Mutations in a nanobody against the ribonuclease VapC, taken one mutant at a time

The target is the bacterial ribonuclease VapC: MTVAPTHLLDTSVYSQVLKPRPLPSVVRRWQQLGDDRLAISSICEAELLYGLALRGSERLYASYERALKDRLRMFAVDRAVAVAFAASKAAQREKGRMVADLDLLIAATAKAHGLVVATTNAKHFNLLEGLAVEDWSQ
The binder is a nanobody, and its starting sequence is: EVQLVESGGGLVQPGGSLRLSCTASGMSAVFASMGWYRQAPGNQRELAATIDFNGDTDYADSVKGRFTISRDKNTVYLQMNSLKPEDTAVYYCHLEALYDDDSSPEYWGQGTQVTVSS

The two are predicted to dock like this:
Amino acid sequence: MTVAPTHLLDTSVYSQVLKPRPLPSVVRRWQQLGDDRLAISSICEAELLYGLALRGSERLYASYERALKDRLRMFAVDRAVAVAFAASKAAQREKGRMVADLDLLIAATAKAHGLVVATTNAKHFNLLEGLAVEDWSQ
Amino acid sequence: EVQLVESGGGLVQPGGSLRLSCTASGMSAVFASMGWYRQAPGNQRELAATIDFNGDTDYADSVKGRFTISRDKNTVYLQMNSLKPEDTAVYYCHLEALYDDDSSPEYWGQGTQVTVSS
Repeated sequence: MTVAPTHLLDTSVYSQVLKPRPLPSVVRRWQQLGDDRLAISSICEAELLYGLALRGSERLYASYERALKDRLRMFAVDRAVAVAFAASKAAQREKGRMVADLDLLIAATAKAHGLVVATTNAKHFNLLEGLAVEDWSQ
Repeated sequence: EVQLVESGGGLVQPGGSLRLSCTASGMSAVFASMGWYRQAPGNQRELAATIDFNGDTDYADSVKGRFTISRDKNTVYLQMNSLKPEDTAVYYCHLEALYDDDSSPEYWGQGTQVTVSS
């Protein structure tokens, strides 16, 4: 079965798996699309793992290994992503805007692979031109 | 279409061990509760073990300490140790989707036979 991803999850959606009460809107969208349609950036993985390291919880790390590790296709920051990132960051600087580099790298990953960013924090991505964004908070 | 495929059943002597596995396809099981029910001839189907998406487990009293449920992604496992003839049954994989105010859909596997006999 050959299915290509259509959506790139940011950390706000990806981390819902580790919450005691995930947002119903995220649960519904994730189930409707299925794992094969979802991907993450290596940046998103790094952010999740950093949060686990800060908590120092063996239970949460076990939940990550059980539920998330190796579940979704993961895209690295390769040359195509770097090119998209550089262009996006230069454009934001020209407009006098400050967007966090990690959000720009996630967005660049989505642009490079033609993916829709799924997020519960659409405001983080609304200023980025040429980016398809879905708000999974509702 | 959602499908649950079980494997790992068979014939074993009393005191032996078996490991069942069940893989869900056709949906993400990341937010689902998964588990195993069993049905001996002439009996009703009964819970053996469940594990929810948070990792919280529940076991029938008759199997506590002998069976261990675990999961990895869309696959649930049942490690059955110290098997007794009373454990002889068809074991069915079960998946219950977490959420939706309207319903929590349930799915069942075809079953795998476990026989504990001298």
Every structure and every effect described here was computed with models, and none has been measured in an experiment.

1. The first mutant combined Ser28Asp in CDR1 with Phe53Glu and Gly55Tyr in CDR2. Provided these three mutations were present, the binder's hold on the target was predicted to loosen relative to the starting design, which stayed the running best. In that design, binder Ser28 hydrogen-bonded to target Asp35, Phe53 lay against target Pro22, and Gly55 only grazed target Arg66. The mutant's modelled complex was too uncertain to show what the new side chains did. One likely problem is charge, since Asp28 would put a second negative group near target Asp35. The three mutations came together, so the loss can't be assigned to any one of them.

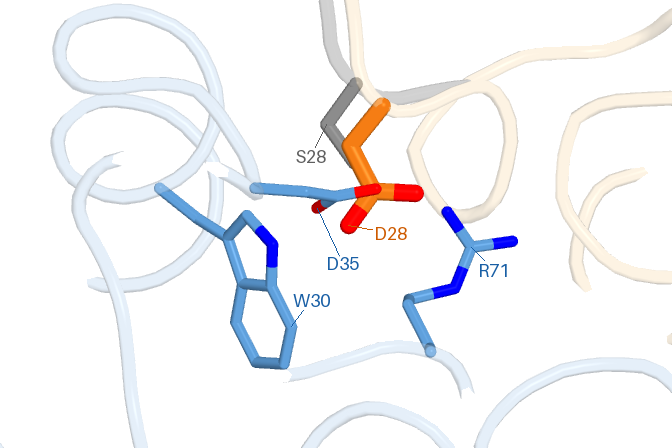
Ser28Asp, with the old side chain in gray, the new one in orange and target residues Trp30, Asp35 and Arg71 in blue, the variant laid onto the earlier design's pose. Only one of the repeated predictions is pictured each time, with dashes for its possible hydrogen bonds; a bond that most other predictions lack is treated as absent in the text.

2. The next mutant carried a single mutation, Asn54Gln, in CDR2. The Asn54Gln variant showed better predicted binding than the starting design, and it became the running best. Asn54 had met the target only through its backbone, which hydrogen-bonded to target Arg66. Gln54 kept that bond. Its side chain also hydrogen-bonded to the backbone of target Lys19 and lay against target Pro20. Glutamine is one carbon longer than asparagine, and the extra reach probably explains the new contacts. Gln54 was carried forward.

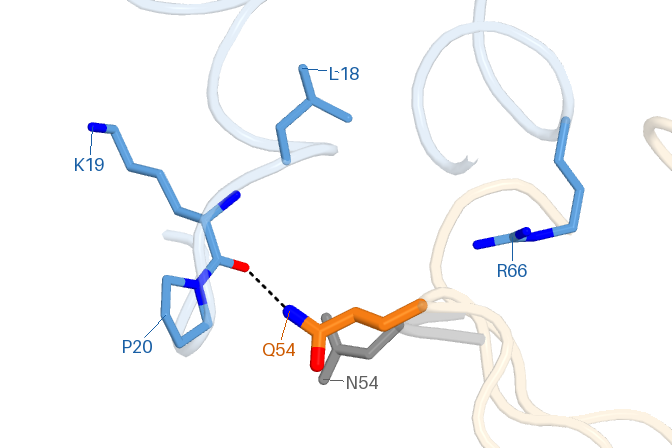
Asn54Gln beside target residues Leu18, Lys19, Pro20 and Arg66.

3. Ser103Asp, in CDR3, was made on the Gln54 design. Our calculations indicated that Ser103Asp was neutral toward complex formation with the target, so the running best did not change. Neither Ser103 nor Asp103 held a lasting contact with the target, which fits the flat result. Elsewhere, binder Met27 lost its contact with target Gln31, apparently at little predicted cost.

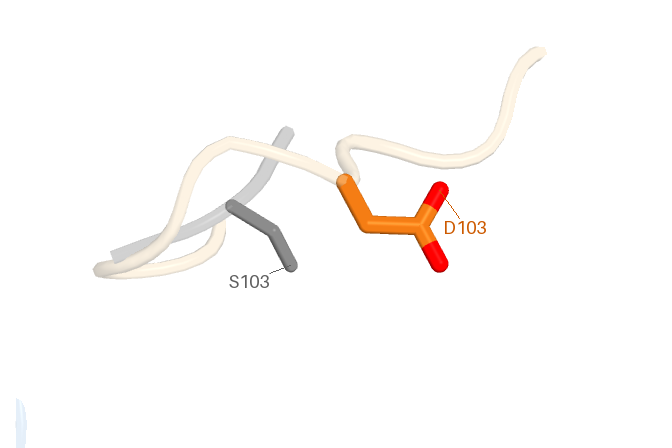
Ser103Asp, with no target residue close enough to be drawn.

4. This mutant joined Ser28Phe in CDR1, Gln54Asn in CDR2 and Tyr99Lys in CDR3. Note on the trio: predicted binding went down by a large margin, and the running best was kept. Before the change, Ser28 hydrogen-bonded to target Asp35, Gln54 reached target Lys19 and Pro20, and Tyr99 lay against target Val27. No dependable complex was modelled for the mutant, so its new contacts are unknown. Gln54Asn undid the mutation that had helped in the second mutant, while Tyr99Lys replaced an aromatic ring with a charged chain beside a nonpolar valine. Either could have contributed, but the trio doesn't separate them.

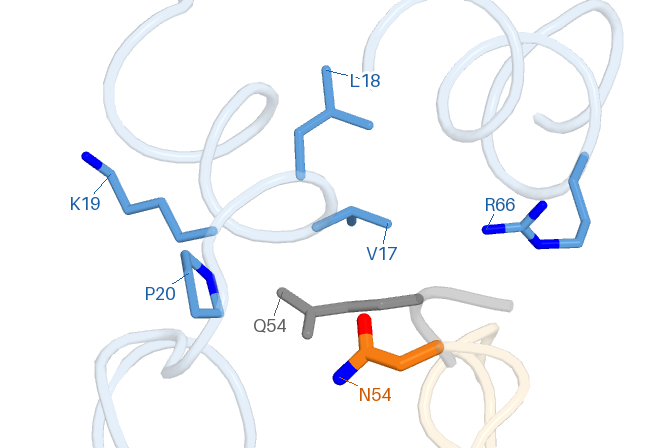
Gln54Asn beside target residues Val17, Leu18, Lys19, Pro20 and Arg66.

5. Here Ser28Arg and Phe31Trp in CDR1 were combined with Asp101Lys in CDR3. Provided all three were present, the binder's hold on the target was predicted to loosen greatly, and the running best stood. Phe31 was the binder's most buried-looking contact, resting against target Gln16, Val17, Pro22, Val27 and Trp30. Ser28 bonded to target Asp35, and binder Asp101 formed a salt bridge with target Arg28. The model gave no reliable placement for the mutant. The clearest suspect is Asp101Lys, which would set a positive charge against the positive target Arg28, although the other two mutations may have mattered as much.

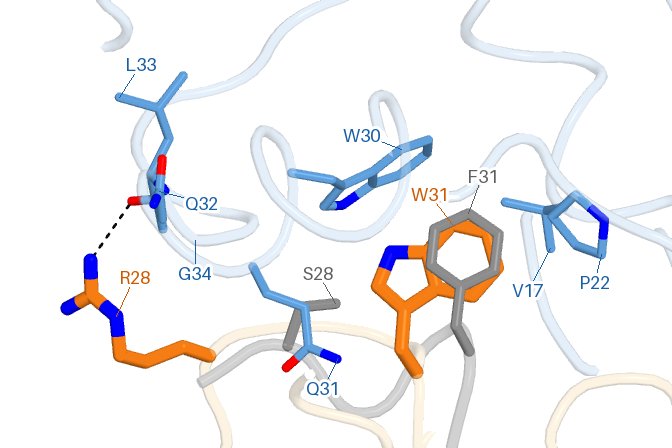
Phe31Trp and Ser28Arg near target residues Val17, Pro22, Trp30, Gln31, Gln32, Leu33 and Gly34.

6. Phe31Met in CDR1 was paired with Asp100Val in CDR3. The Phe31Met and Asp100Val variant showed far poorer predicted binding than the running best, which was retained. Phe31 had filled the same largely nonpolar patch of the target, while Asp100 came only lightly near target Arg28. Again, the mutant's pose could not be trusted. Methionine is nonpolar but has no aromatic ring, and valine has no charge to offer an arginine, so either swap could plausibly have hurt.

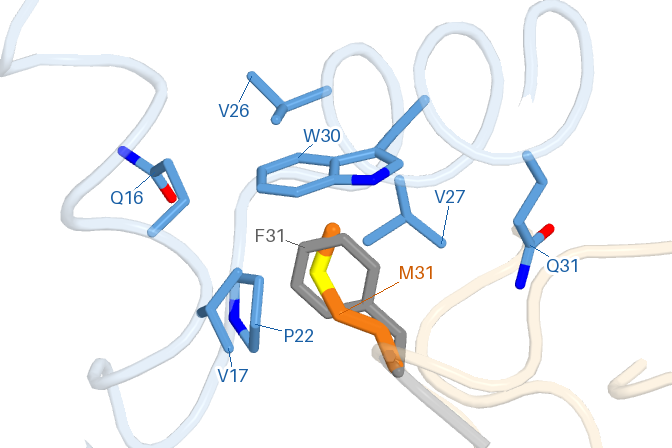
Phe31Met beside target residues Gln16, Val17, Pro22, Val26, Val27, Trp30 and Gln31.

7. The next mutant held Ser28Thr and Phe31Glu in CDR1 and Ala97Pro in CDR3. Our calculations indicated that this combination strongly disfavored complex formation with the target, and the running best remained in place. Ser28 had its bond to target Asp35, Phe31 its nonpolar patch, and Ala97 a slight touch on target Gln31. No new contacts could be read with confidence. Phe31Glu is the most drastic change on chemical grounds, because it would bring a negative charge to a surface built mostly from valine, proline and tryptophan. That remains an inference, as the mutations were not tried separately.

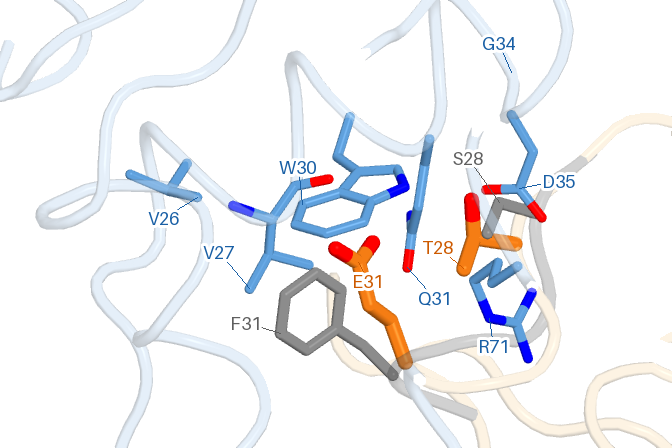
Phe31Glu and Ser28Thr near target residues Val26, Val27, Trp30, Gln31, Gly34, Asp35 and Arg71, the variant laid onto the earlier design's pose.

8. Phe31Thr in CDR1, Phe53Leu in CDR2 and Asp100Ser in CDR3 were tried together. Note on this set: predicted binding went down sharply, and the running best was unchanged. Phe31 and Phe53 had both rested against target Pro22, Phe31 also covering its other neighbors, and Asp100 had sat close to target Arg28. The complex was not modelled firmly enough to show replacements for these contacts. Threonine is much smaller than phenylalanine and would probably leave part of the nonpolar patch uncovered, but the share of each mutation is unknown.

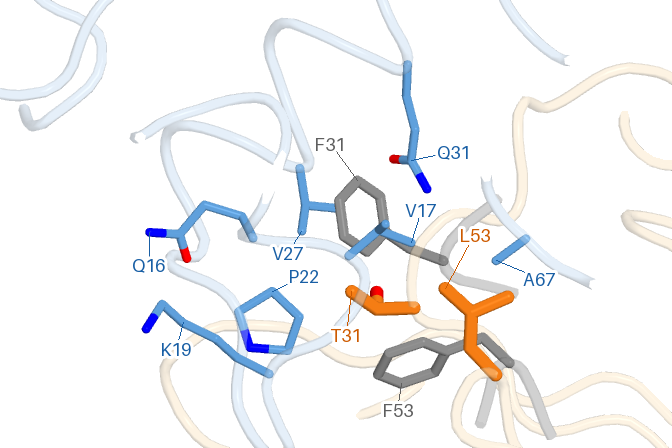
Phe31Thr and Phe53Leu beside target residues Gln16, Val17, Lys19, Pro22, Val27, Gln31 and Ala67.

9. Two neighbors in CDR2 changed here, through Phe53Ser and Gln54Leu. Provided both were present, the binder's hold on the target was predicted to stay about level with the running best, which was kept. Ser53 lost the contact with target Pro22 and only brushed target Ala67. Leu54 gave up the side-chain bond to target Lys19 and the contact with Pro20, but rested against target Leu18, and its backbone bonded to target Ser63 as well as Arg66. Binder Lys73 lost its bond to the backbone of target Glu65. The nonpolar contact made by leucine may have offset some of these losses.

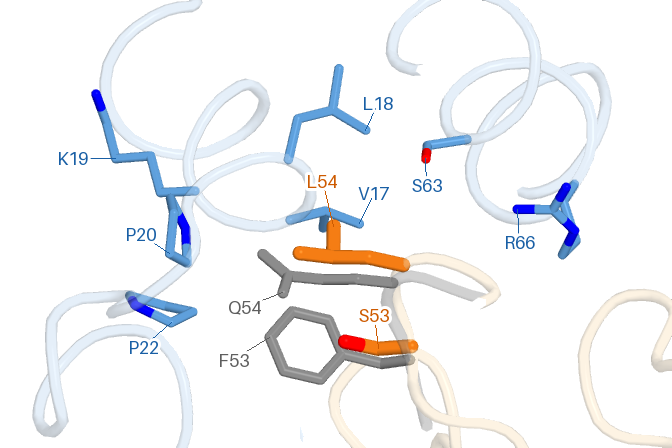
Gln54Leu and Phe53Ser beside target residues Val17, Leu18, Lys19, Pro20, Pro22, Ser63 and Arg66.

10. Leu98Pro and Tyr99Trp, side by side in CDR3, made up the next mutant. The Leu98Pro and Tyr99Trp variant showed essentially unchanged predicted binding, so the running best stayed. Leu98 had only skimmed target Val27 and Gln31, whereas Pro98 lay firmly against both. Tyr99 had rested on Val27, and Trp99 kept no lasting contact. One residue seems to have taken over the other's contact, which would fit a neutral result.

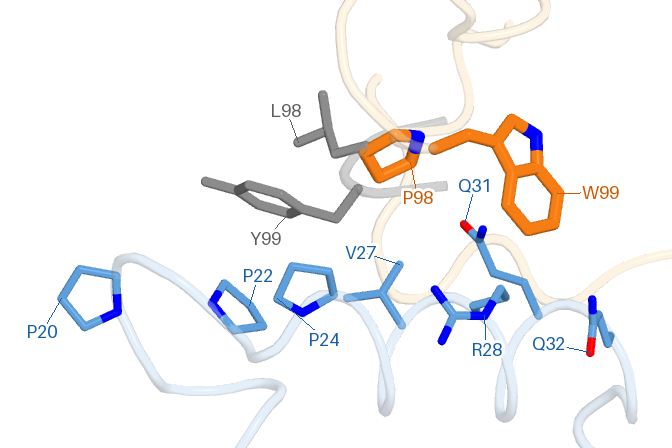
Tyr99Trp and Leu98Pro near target residues Pro20, Pro22, Pro24, Val27, Arg28, Gln31 and Gln32.

11. This mutant combined Ser33Thr in CDR1 with Ala97Val and Leu98Lys in CDR3. Our calculations indicated that the three together favored complex formation with the target, and the mutant became the running best. Position 33 had no lasting target contact before or after. Val97 lightly touched target Val27 as well as Gln31, while Lys98 lost the slight contacts of Leu98. The backbone of binder Ser28 gained a hydrogen bond to target Gln31, and Met27 lost its contact there. These small shifts don't clearly account for the gain. All three mutations were carried forward.

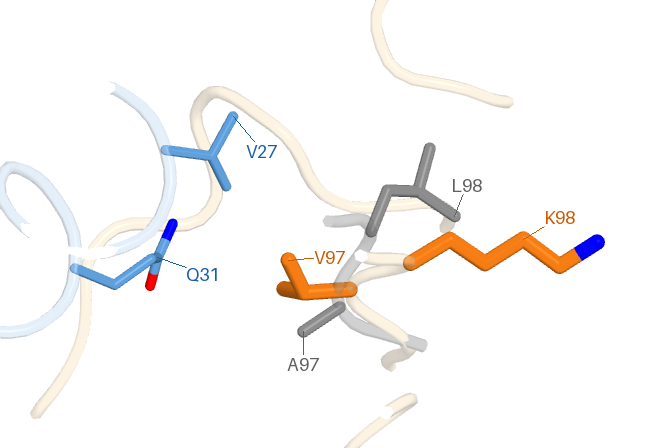
Ala97Val and Leu98Lys near target residues Val27 and Gln31.

12. Gln54Leu in CDR2 returned, now with Pro105Thr in CDR3. Note on the pair: predicted binding went up, and both mutations entered the running best. Gln54 had bonded through its side chain to the backbones of target Lys19 and Pro20. Leu54 instead lay against Leu18, Lys19 and Pro20, and its backbone bonded to Ser63 as well as Arg66. Residue 105 had no lasting target contact in either form. Leucine's nonpolar side chain probably suits this spot, though the effect of Pro105Thr was not isolated.

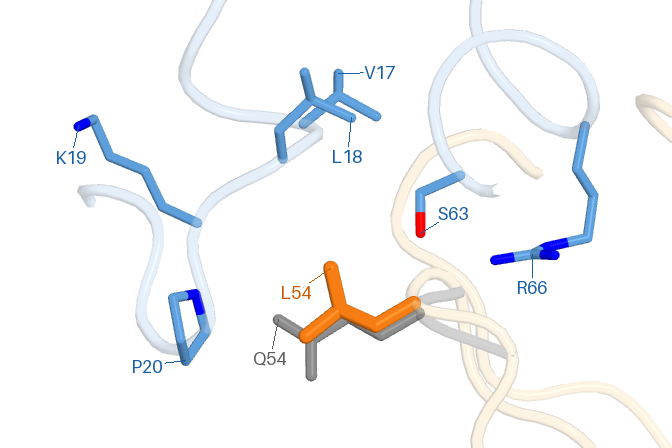
Gln54Leu beside target residues Val17, Leu18, Lys19, Pro20, Ser63 and Arg66.

13. A single mutation followed, Asp100Ala in CDR3. Provided Asp100Ala was present, the binder's hold on the target was predicted to loosen greatly, and the running best was kept. Asp100 had formed a salt bridge with target Arg28. Ala100 could not, and its backbone hydrogen-bonded to the backbone of target Pro22 instead. Binder Asp102 gained a salt bridge with target Arg21, but Val30 lost its contact with Trp30 and Phe53 its contact with Pro22. Losing the negative charge opposite Arg28 is the likeliest cause.

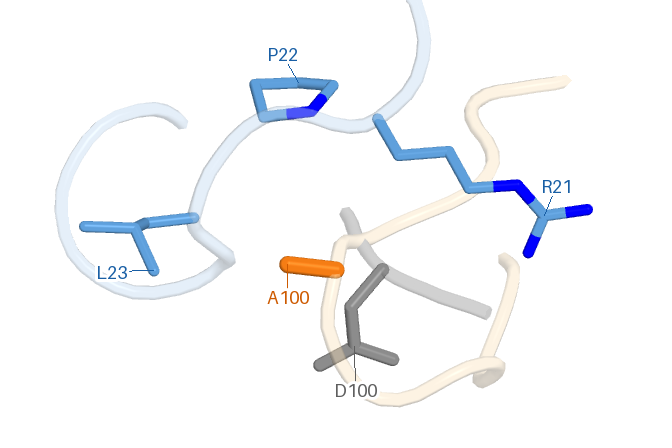
Asp100Ala near target residues Arg21, Pro22 and Leu23, the old binder laid onto the new pose.

14. Phe53Leu in CDR2 was joined to Tyr99Glu in CDR3. The Phe53Leu and Tyr99Glu variant showed far poorer predicted binding, leaving the running best as it was. Leu53 still lay against target Val17 but lost Pro22. Tyr99 had covered target Val27, Arg28 and Gln31, while Glu99 merely skimmed Pro24. Leu54 also lost its contacts with Leu18 and Lys19. Swapping an aromatic ring for a charged, non-aromatic chain may explain much of the drop, but the two mutations were not separated.

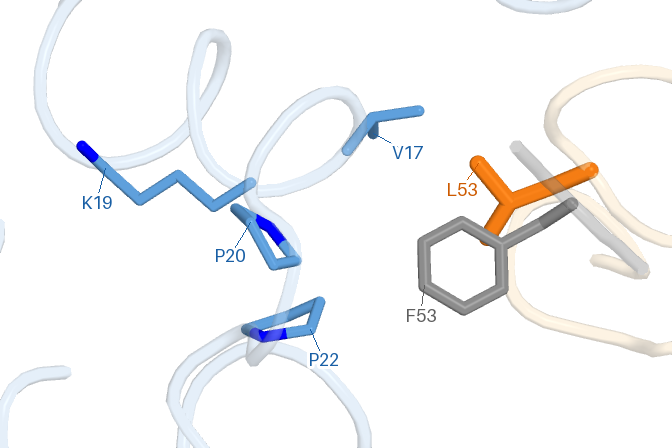
Phe53Leu beside target residues Val17, Lys19, Pro20 and Pro22.

15. Phe53Ser in CDR2 was then tried with Glu96Val in CDR3. Our calculations indicated that the pair favored complex formation with the target, and both mutations joined the running best. Phe53 had rested against target Val17 and Pro22, while Ser53 only grazed Val17 and Ala67. Leu54 lost its contact with Lys19, and residue 96 met the target in neither form. The contacts became fewer, so they don't explain the gain.

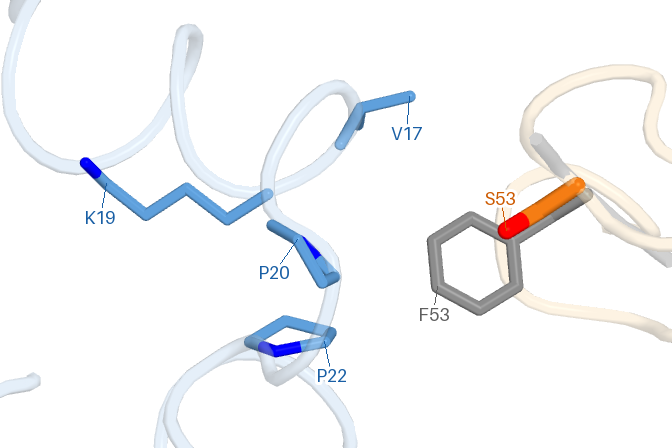
Phe53Ser beside target residues Val17, Lys19, Pro20 and Pro22.

16. The last mutant carried only Ser28Leu, in CDR1. Note on Ser28Leu: predicted binding went down by a large margin, and the running best was not replaced. The side chain of Ser28 had hydrogen-bonded to target Asp35 and Arg71. Leu28 lost both bonds and lay against Gln31, although its backbone kept the bond to that residue. The whole pose shifted, and binder Lys73 lost its bonds to target Glu65 and Arg66. A nonpolar side chain cannot replace the polar bonds serine made, which probably started the trouble.

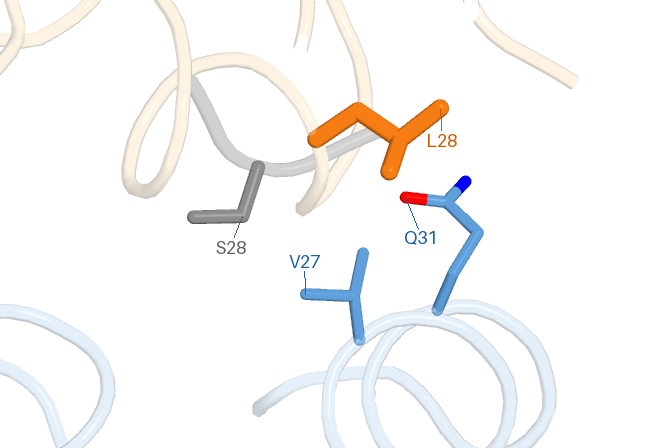
Ser28Leu near target residues Val27 and Gln31, the old binder laid onto the new pose.

The best design overall was therefore the fifteenth mutant, predicted to bind far better than the starting design. It carries Ser33Thr, Phe53Ser, Asn54Leu, Glu96Val, Ala97Val, Leu98Lys and Pro105Thr: EVQLVESGGGLVQPGGSLRLSCTASGMSAVFATMGWYRQAPGNQRELAATIDSLGDTDYADSVKGRFTISRDKNTVYLQMNSLKPEDTAVYYCHLVVKYDDDSSTEYWGQGTQVTVSS

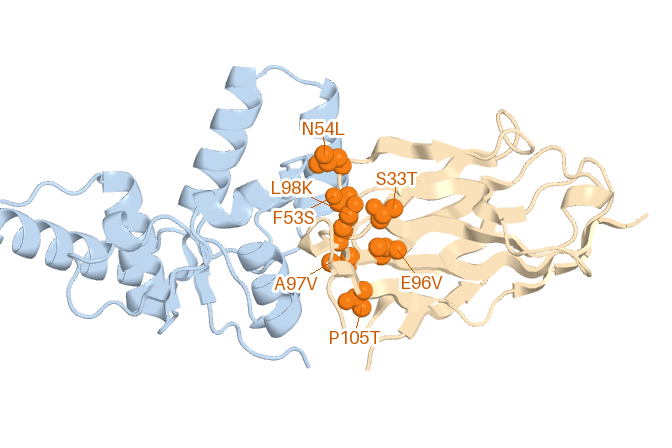
The whole final complex, with the target in pale blue, the binder in pale orange and the side chains that differ from the start as orange spheres.

What this target wants from a binder, as far as the predictions go, is a nonpolar center with well-placed polar contacts around it. At position 28 they favor serine, which is small and can bond to target Asp35 and Arg71. Leucine alone was costly there, and every other replacement appeared in a losing combination. At position 31 they favor phenylalanine against target Val17, Pro22, Val27 and Trp30. Tryptophan, methionine, glutamate and threonine all accompanied large losses, though never alone. Position 100 calls for aspartate opposite target Arg28, since alanine alone was predicted to be much worse.

Position 54 rewards a side chain longer than asparagine. Glutamine helped by itself, and leucine appeared in one neutral and one improved combination. At position 99 an aromatic residue looks safest, because lysine and glutamate came with large losses while tryptophan, beside Pro98, was neutral. Position 53 is more forgiving than its contacts suggested, as serine was accepted twice, but glutamate and leucine occurred only in losing sets. Binder Lys73 and Asn74 also bond to the target, but neither was mutated, so their importance is untested even in the models. The predictions advise against removing the charge at 100 or the small polar side chain at 28, and urge caution about putting charge at 31 or 99.